The target is a protein from Alkalicoccus that contains a LuxR-type helix-turn-helix domain, and the sequence used here may be only part of the whole. Its binding site lies in the C-terminal half of the chain, where helices and loops present a mixture of hydrophobic, polar and acidic side chains.

Target sequence: MRVLIGVNHALMRYGLIQLIKDVHEVEYIVTAESKEEVLKALRKYPFDYLFIHEAIPGALNFSSIVQEGEPELHIVFIAESSVNEMKQRVSVVQESMDIDSWMRALTRIMKGERIRRSAVQEELEMAGGLSSRETEVFQLKLEGYSVRDSARFLGIKSKTVENHRRNISKKLHLKSNKDWIKKGRELGYL

The starting binder, a three-helix miniprotein of 63 residues: SSEAERRALRFLKRYAKILQFEGAPREEIERLVRRWLEFFAFKHRFSEEVVERIFQEVMEFIQ

Predicted starting complex, target first:
């Protein structure tokens, strides 16, 4: 796998390189710190993947870089903020994702999957970033289930449900039962 | 009621998509969605027709 990394931020660039090496065997990695350097590298070497950060410096527009790459080049756009859907061959990832999310995204990308924003992704973001298990525990609590009854329904230990409730309240900044009900309405669980 | 159907559909679409992002195989997503759909069907007295419609819509949504 041949990778070009157009990321100006040194710590992010280093971290991204380490994560990529953890996911897949790499033939070579070339780095670039500007759009102009990205373009020069694309002209000089073949690549399978281009990771390019939204804030990379340079006067060139993104479309010039996309057109210079071979049709099979998989471009991964690293966004700082919300991004509208891009061209078909471009995956979009958020800079602020945690390491586990980065590893999952990189694994899917390196298998040839494309990661696009959609109405579904927007819905997940509005759900407050809960895991599947946290989503279940949240729903059961809003349905009036106790920790014990929730644990029985899910086939897990009561302590595990307690931990999930604590994590949910931290993620959603919930301090009281009234806060849980209000948030449940906001997220469409009620 | 149709409000209960809309809430169940919204929850199940969100839940199924989260499972998909977490890497759950489609067969497991189907099983978990049906389990929760049984929960909602019992609570809200959904007909078999409503249950199957919601299931198909959720599974189509996550392809």
């Amino acid at each position: 796998m041949r990778v070009l990394i157009g990321v100006n931020h040194a710590l992010m660039r280093y971290g991204l390189i380490q994560l990529i090496k953890d996911v897949h065997e790499v033939e070579y990695i070339v780095t670039a710190e500007s759009k102009e350097e990205v373009l020069k590298a694309l002209r000089k070497y073949p690549f399978d993947y281009l990771f390019i950060h939204e804030a990379i410096p340079g006067a060139l527009n993104f479309s010039s870089i996309v057109q210079e790459g071979e049709p099979e080049l998989h471009i991964v756009f690293i966004a700082e903020s919300s991004v509208n859907e891009m061209k078909q061959r471009v995956s979009v990832v958020q800079e602020s994702m945690d390491i586990d999310s980065w590893m999952r995204a990189l694994t899917r990308i390196m298998k040839g999957e494309r990661i696009r924003r959609s109405a579904v992704q927007e819905e997940l973001e509005m759900a407050g970033g809960l895991s599947s298990r946290e989503t279940e525990v949240f729903q059961l609590k809003l349905e009036g289930y106790s920790v014990r009854d929730s644990a029985r329904f899910l086939g897990i230990k009561s302590k595990t449900v307690e931990n999930h409730r604590r994590n949910i309240s931290k993620k959603l900044h919930l301090k009281s039962n009234k806060d849980w009900i209000k948030k449940g309405r906001e997220l469409g669980y009620l | 009621s149709s409000e209960a159907e809309r809430r169940a559909l919204r929850f199940l679409k969100r839940y199924a998509k989260i499972l998909q992002f977490e890497g759950a195989p489609r067969e497991e997503i189907e099983r978990l969605v049906r389990r929760w759909l049984e929960f909602f069907a019992f609570k809200h007295r959904f007909s078999e027709e409503v249950v199957e419609r919601i299931f198909q819509e959720v599974m189509e949504f996550i392809q």

All structures and binding outcomes described here are computational predictions, not experimental measurements. Each variant makes one swap in the binder and is compared with the reference, meaning the best design so far, which at first is the starting sequence.

The first variant, R10E, reverses a charge on the binder's first helix, where Arg10 rests against the target's Gly188. It scores level with the reference and is not kept. The binder shifts its pose, and Glu10 only grazes Gly188, which suggests that this contact contributes little in the starting design.

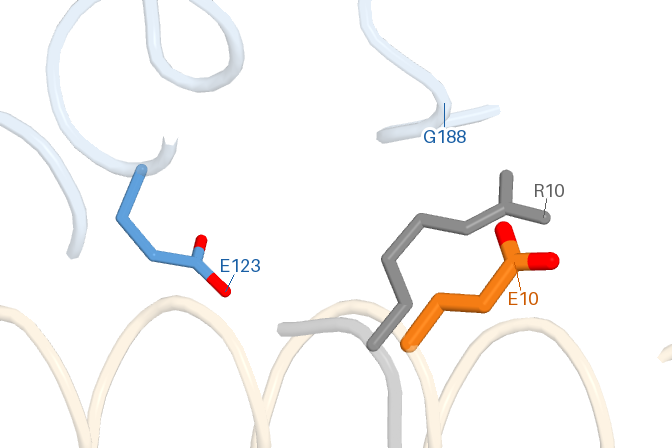
R10E near the target's Glu123 and Gly188, with the old side chain in gray, the new one in orange and target residues in blue. Each close-up shows one of several predicted models, with close polar atoms joined by dashes; the text goes by what most predictions agree on, which may be fewer bonds.

On the second helix, F39R replaces a phenylalanine that lies against the target's Glu143, Tyr145 and Phe153. The calculation strongly disfavors it and finds no reliable placement for the binder. Arginine might seem a natural partner for Glu143, but the other neighbors are aromatic, and they probably need a nonpolar ring beside them.

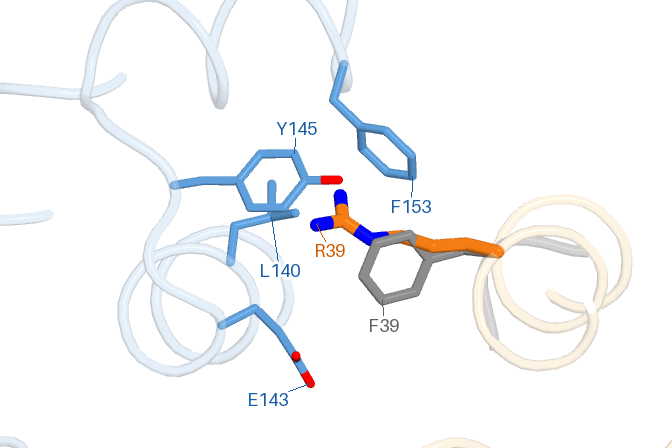
F39R with the target's Leu140, Glu143, Tyr145 and Phe153.

One helical turn away, binder Trp36 hydrogen-bonds to the target's Glu136 and packs against Glu136, Gln139, Leu140 and Phe153. With W36F, the modelled interaction gets weaker. Phe36 keeps much of the packing and reaches Leu154, while binder Phe39 and Lys43 pick up contacts, but the hydrogen bond and the contact with Gln139 disappear. Phenylalanine is smaller and lacks the indole NH, and both differences may matter.

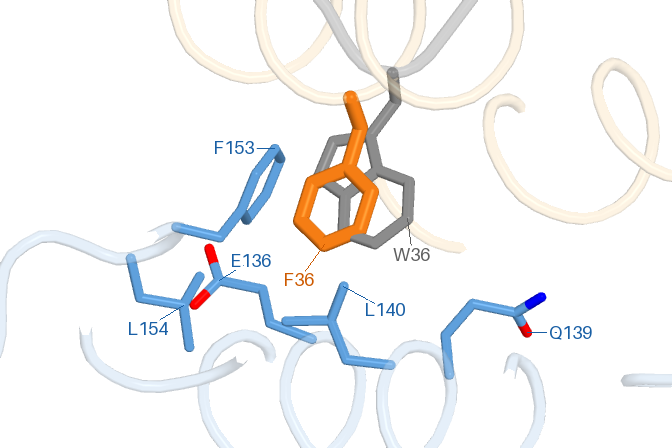
W36F among the target's Glu136, Gln139, Leu140, Phe153 and Leu154.

W36M exchanges the same tryptophan, with its hydrogen bond and broad packing, for a flexible hydrophobic chain. This variant scores far below the reference. Met36 touches only Phe153, the pose moves, and new contacts from binder Tyr15, Arg35 and Phe39 do not compensate. Together, the two swaps suggest that a broad ring matters here, preferably one that can also donate a hydrogen bond.

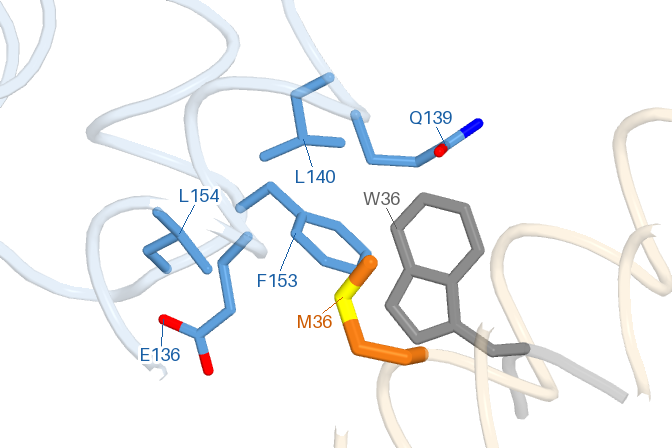
W36M with the target's Glu136, Gln139, Leu140, Phe153 and Leu154.

Next door, R35Y replaces a binder arginine that only brushes the target's Phe153 and Leu154. It is heavily disfavored, and no dependable complex emerges. Such faint starting contacts do not explain so large a loss. A stiff ring may fit poorly at this edge, or the arginine may help the binder itself.

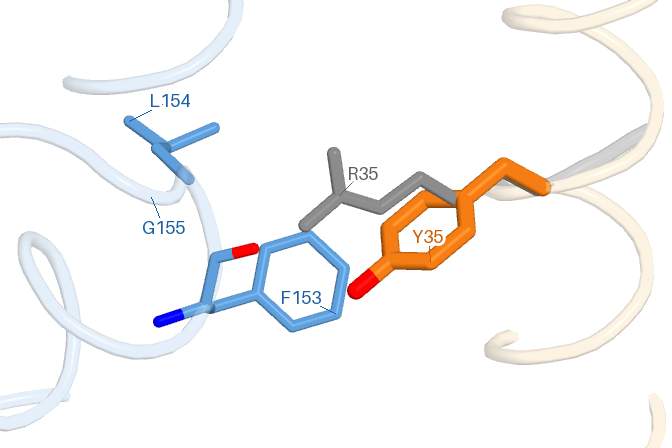
R35Y beside the target's Phe153, Leu154 and Gly155.

Back on the first helix, F21E puts an acid in place of a phenylalanine that leans on the target's Gln121. The modelled interaction gets stronger, and this variant becomes the reference. Glu21 makes no lasting contact with the target, yet other binder residues gain: Arg7 hydrogen-bonds to the backbone of Leu190, Arg14 meets Glu123, and Tyr15 meets Thr135. The benefit therefore looks indirect, perhaps because removing a bulky ring lets the helix settle better.

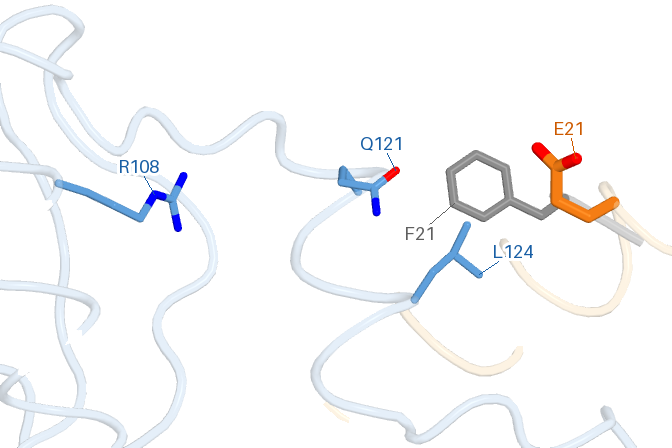
F21E with the target's Arg108, Gln121 and Leu124.

Binder Phe11 sits against the target's Thr135, Gln139 and Tyr189, and F11Q turns it into a polar amide. The result falls far below the reference, with no trustworthy pose. Although its neighbors carry polar groups, the ring probably covers their carbon-rich surfaces in a way that glutamine cannot.

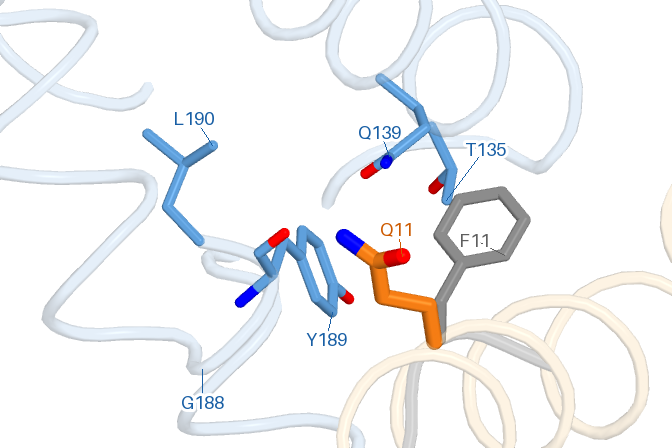
F11Q among the target's Thr135, Gln139, Gly188, Tyr189 and Leu190.

W36M now returns in the binder carrying Glu21, where Trp36 still bonds to the target's Glu136 and packs on Gln139, Leu140 and Phe153. The modelled interaction becomes much weaker. Met36 again retains only Phe153, and contacts gained by binder Arg14, Arg35 and Phe39 fail to offset the loss. The preference for tryptophan thus holds in both backgrounds.

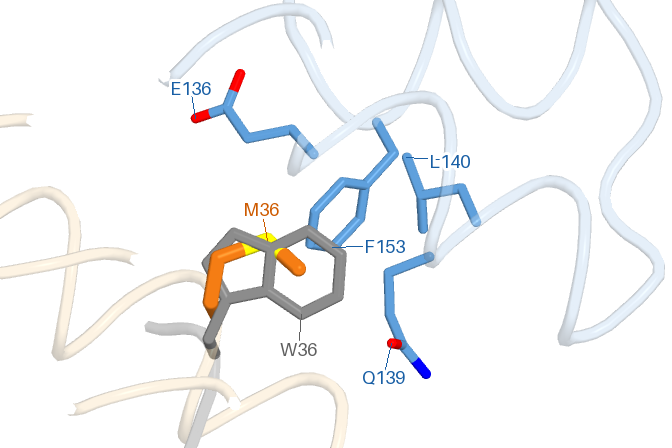
W36M near the target's Glu136, Gln139, Leu140 and Phe153.

R7A trims a binder arginine that rests on Leu190, the target's terminal residue, and hydrogen-bonds to its backbone. The calculation has no real preference, so the reference stands. Ala7 touches Tyr189 instead, and binder Lys17 loses contact with Val120. An exposed hydrogen bond at a chain end competes with water, which may be why it costs so little to remove.

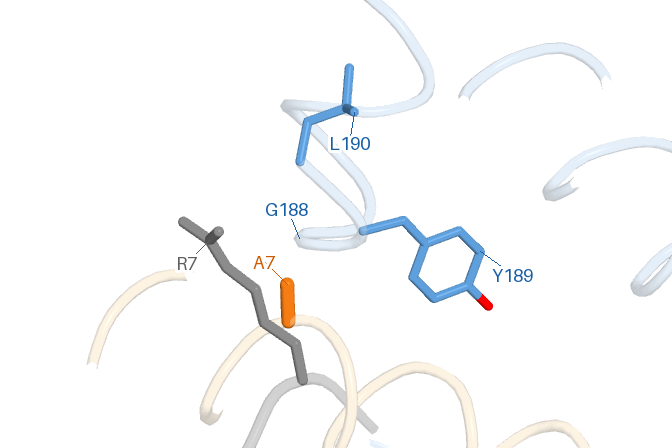
R7A beside the target's Gly188, Tyr189 and Leu190.

R14H alters a well-connected binder residue: Arg14 forms a salt bridge with the target's Glu123, hydrogen-bonds to the backbone of Leu187 and packs against Tyr189. The variant scores above the reference and takes its place, so Glu21 and His14 both go forward. His14 nestles among Val120, Glu123, Leu124 and Tyr189, with hydrogen bonds to Glu123 and Tyr189. Binder Lys17 gives up Val120 and now lies on Leu124, while Arg10 pairs with Glu123. The compact imidazole seems to suit this spot by combining close packing with polar bonding.

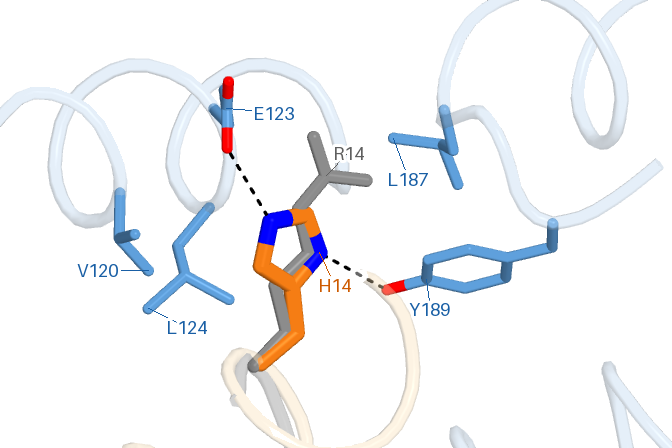
R14H with the target's Val120, Glu123, Leu124, Leu187 and Tyr189.

H14K then exchanges that ring, bonded to the target's Glu123 and Tyr189, for a long, positively charged chain. The calculation disfavors it by a wide margin. Lys14 touches Tyr189 and reaches the Leu187 backbone, much as arginine did, but the pose shifts. Binder Arg10 loses its salt bridge, and Lys17 and Ile18 come away from Leu124. Since both long basic residues trail histidine, shape and hydrogen-bond geometry probably count for more than charge here.

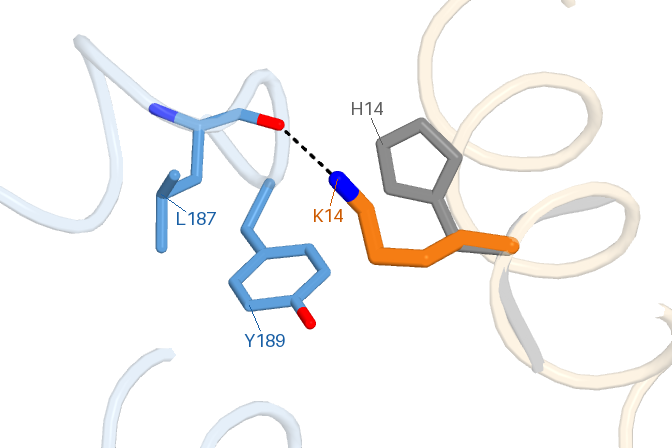
H14K near the target's Leu187 and Tyr189.

Binder Lys17 lies along the target's Leu124, and K17L offers that leucine a fully hydrophobic partner. The modelled interaction weakens sharply. Leu17 finds no stable contact, the binder moves, His14 and Ile18 lose Leu124, and Phe61 on the third helix loses Val120. Lysine's long, unbranched stem may be able to touch the leucine while leaving its charge in water, an arrangement a shorter, branched chain cannot copy.

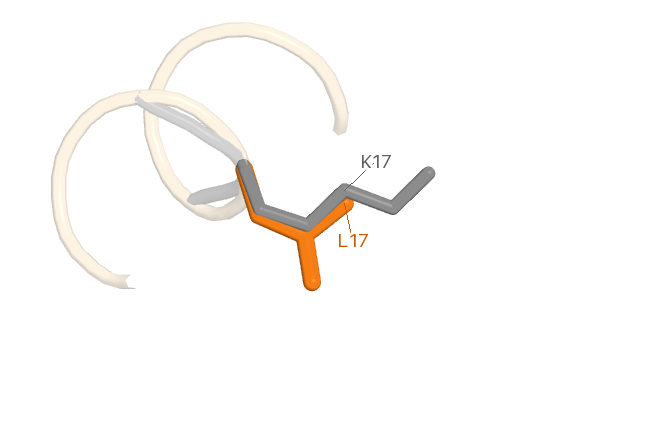
K17L, with no target residue close enough to be drawn.

Y15I replaces a binder tyrosine that packs against the target's Ser132, Thr135 and Glu136 and hydrogen-bonds to Glu136. It scores far below the reference, and the binder can no longer be placed with confidence. Isoleucine removes both the flat ring and the hydroxyl, and is less comfortable on a polar surface. This swap alone cannot say which difference matters most.

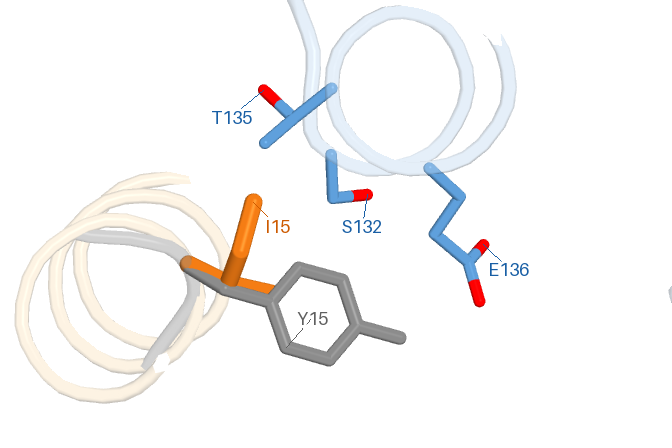
Y15I with the target's Ser132, Thr135 and Glu136.

R10A revisits binder Arg10, which in the current reference forms a salt bridge with the target's Glu123 as well as touching Gly188. The variant is disfavored. Ala10 merely skims Leu187, Gly188 and Tyr189, and binder His14 and Lys17 lose Leu124. The earlier R10E was neutral, but Arg10 had no salt bridge then, so its value appears to depend on the surrounding design.

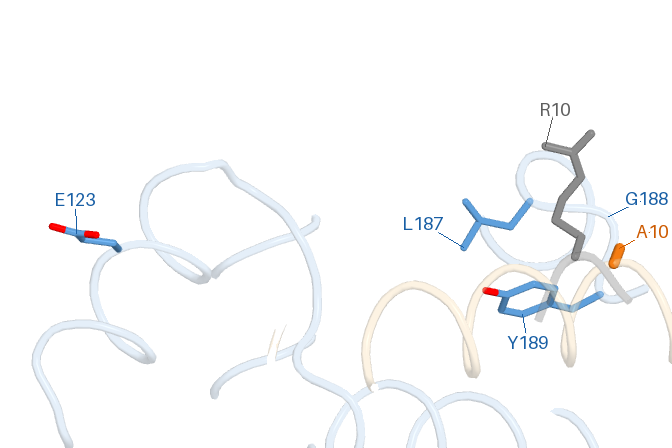
R10A near the target's Glu123, Leu187, Gly188 and Tyr189.

Binder Glu22 hydrogen-bonds to both the side chain and the backbone of the target's Ser132. When E22H puts an imidazole there, the modelled interaction gets much weaker. His22 holds no consistent contact with the target. A carboxylate can accept hydrogen bonds from a hydroxyl and a backbone NH at once, and histidine is probably unable to reproduce that grip.

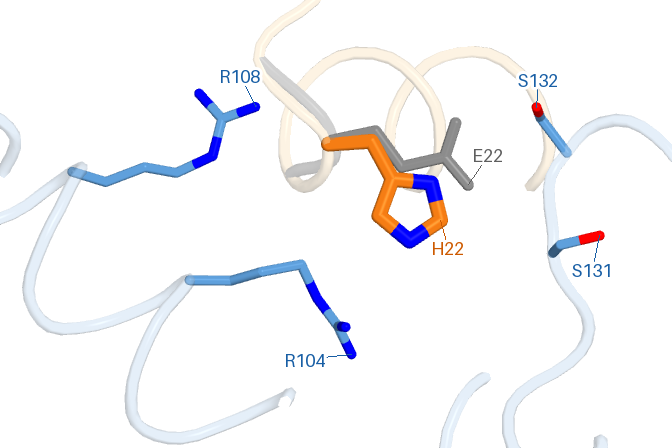
E22H with the target's Arg104, Arg108, Ser131 and Ser132.

F11Y adds a hydroxyl to the binder ring that lies on the target's Thr135, Gln139 and Tyr189. It scores about even with the reference, which is retained. Tyr11 keeps the same partners, although binder Phe40 loses touch with Gln139. Set beside F11Q, this suggests that the aromatic ring is what matters and that the hydroxyl adds little.

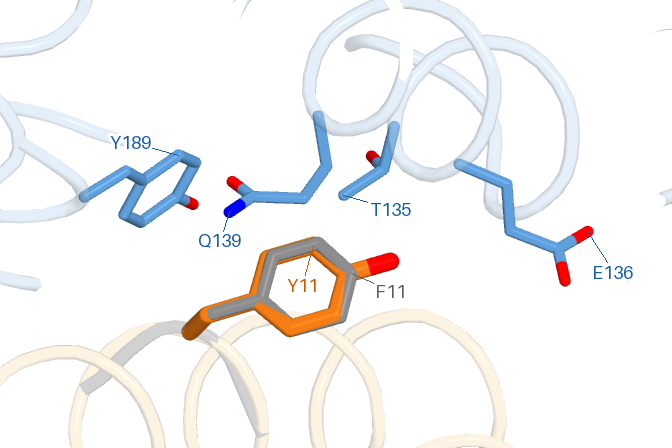
F11Y among the target's Thr135, Glu136, Gln139 and Tyr189.

L19F enlarges a binder leucine that packs against the target's Ser132. The calculation strongly disfavors the swap and yields no convincing pose. Binder Tyr15, Ile18 and Glu22 also gather around this serine, so there may be too little room for a rigid ring.

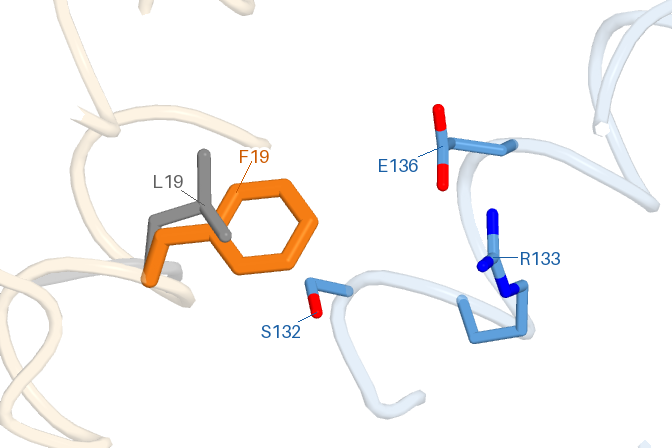
L19F beside the target's Ser132, Arg133 and Glu136.

E22D keeps the charge of binder Glu22, the hydrogen-bond partner of the target's Ser132, but shortens the chain by one methylene. This variant scores below the reference. Asp22 scarcely reaches the serine, and the hydrogen bonds are gone. The loss is milder than with histidine, suggesting that an acid helps but needs glutamate's length to engage properly.

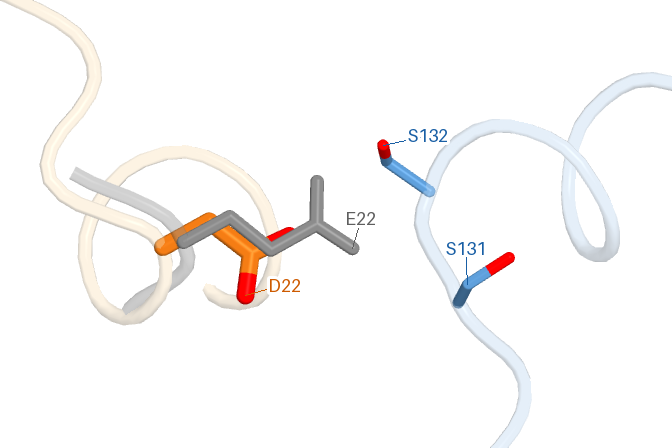
E22D near the target's Ser131 and Ser132.

The best design overall carries F21E and R14H. It scores far above the starting binder, and its interface is predicted with confidence.

Its sequence: SSEAERRALRFLKHYAKILQEEGAPREEIERLVRRWLEFFAFKHRFSEEVVERIFQEVMEFIQ

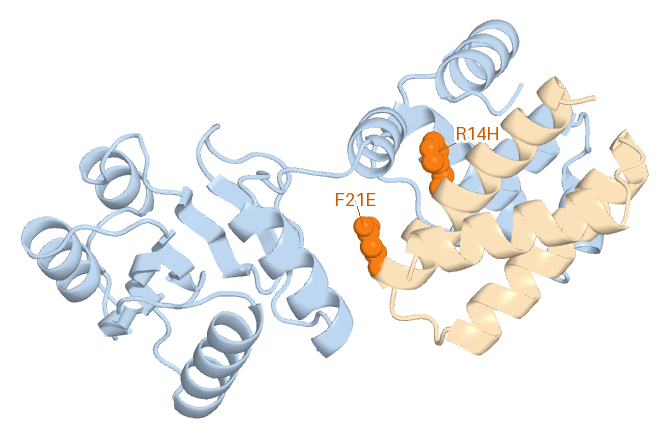
The whole final complex, with the target in pale blue, the binder in pale orange and the side chains changed by R14H and F21E as orange spheres.

Against this target, the predictions favor an interface built on aromatic side chains from the binder's first two helices. Position 11 takes phenylalanine or tyrosine against the target's Thr135, Gln139 and Tyr189. Binder Tyr15 and Trp36 each combine ring packing with a hydrogen bond to the target's Glu136, and Phe39 lies against its Tyr145 and Phe153. Every non-aromatic replacement tried at these positions is strongly disfavored.

Around those rings, the calculation prefers polar residues of the right shape and reach. Histidine at binder position 14 fits between the target's Glu123 and Tyr189, supported by Arg10 pairing with Glu123 and Lys17 resting on Leu124. Position 22 calls for glutamate, long enough to bond to the target's Ser132. Position 21 does better with glutamate than phenylalanine, even without a steady contact, and position 7 tolerates alanine.

The swaps to avoid, by these predictions, also include lysine at 14, leucine at 17, phenylalanine at 19 and tyrosine at 35. Neither a complementary charge nor extra hydrophobic bulk is enough on its own to make the modelled interaction stronger.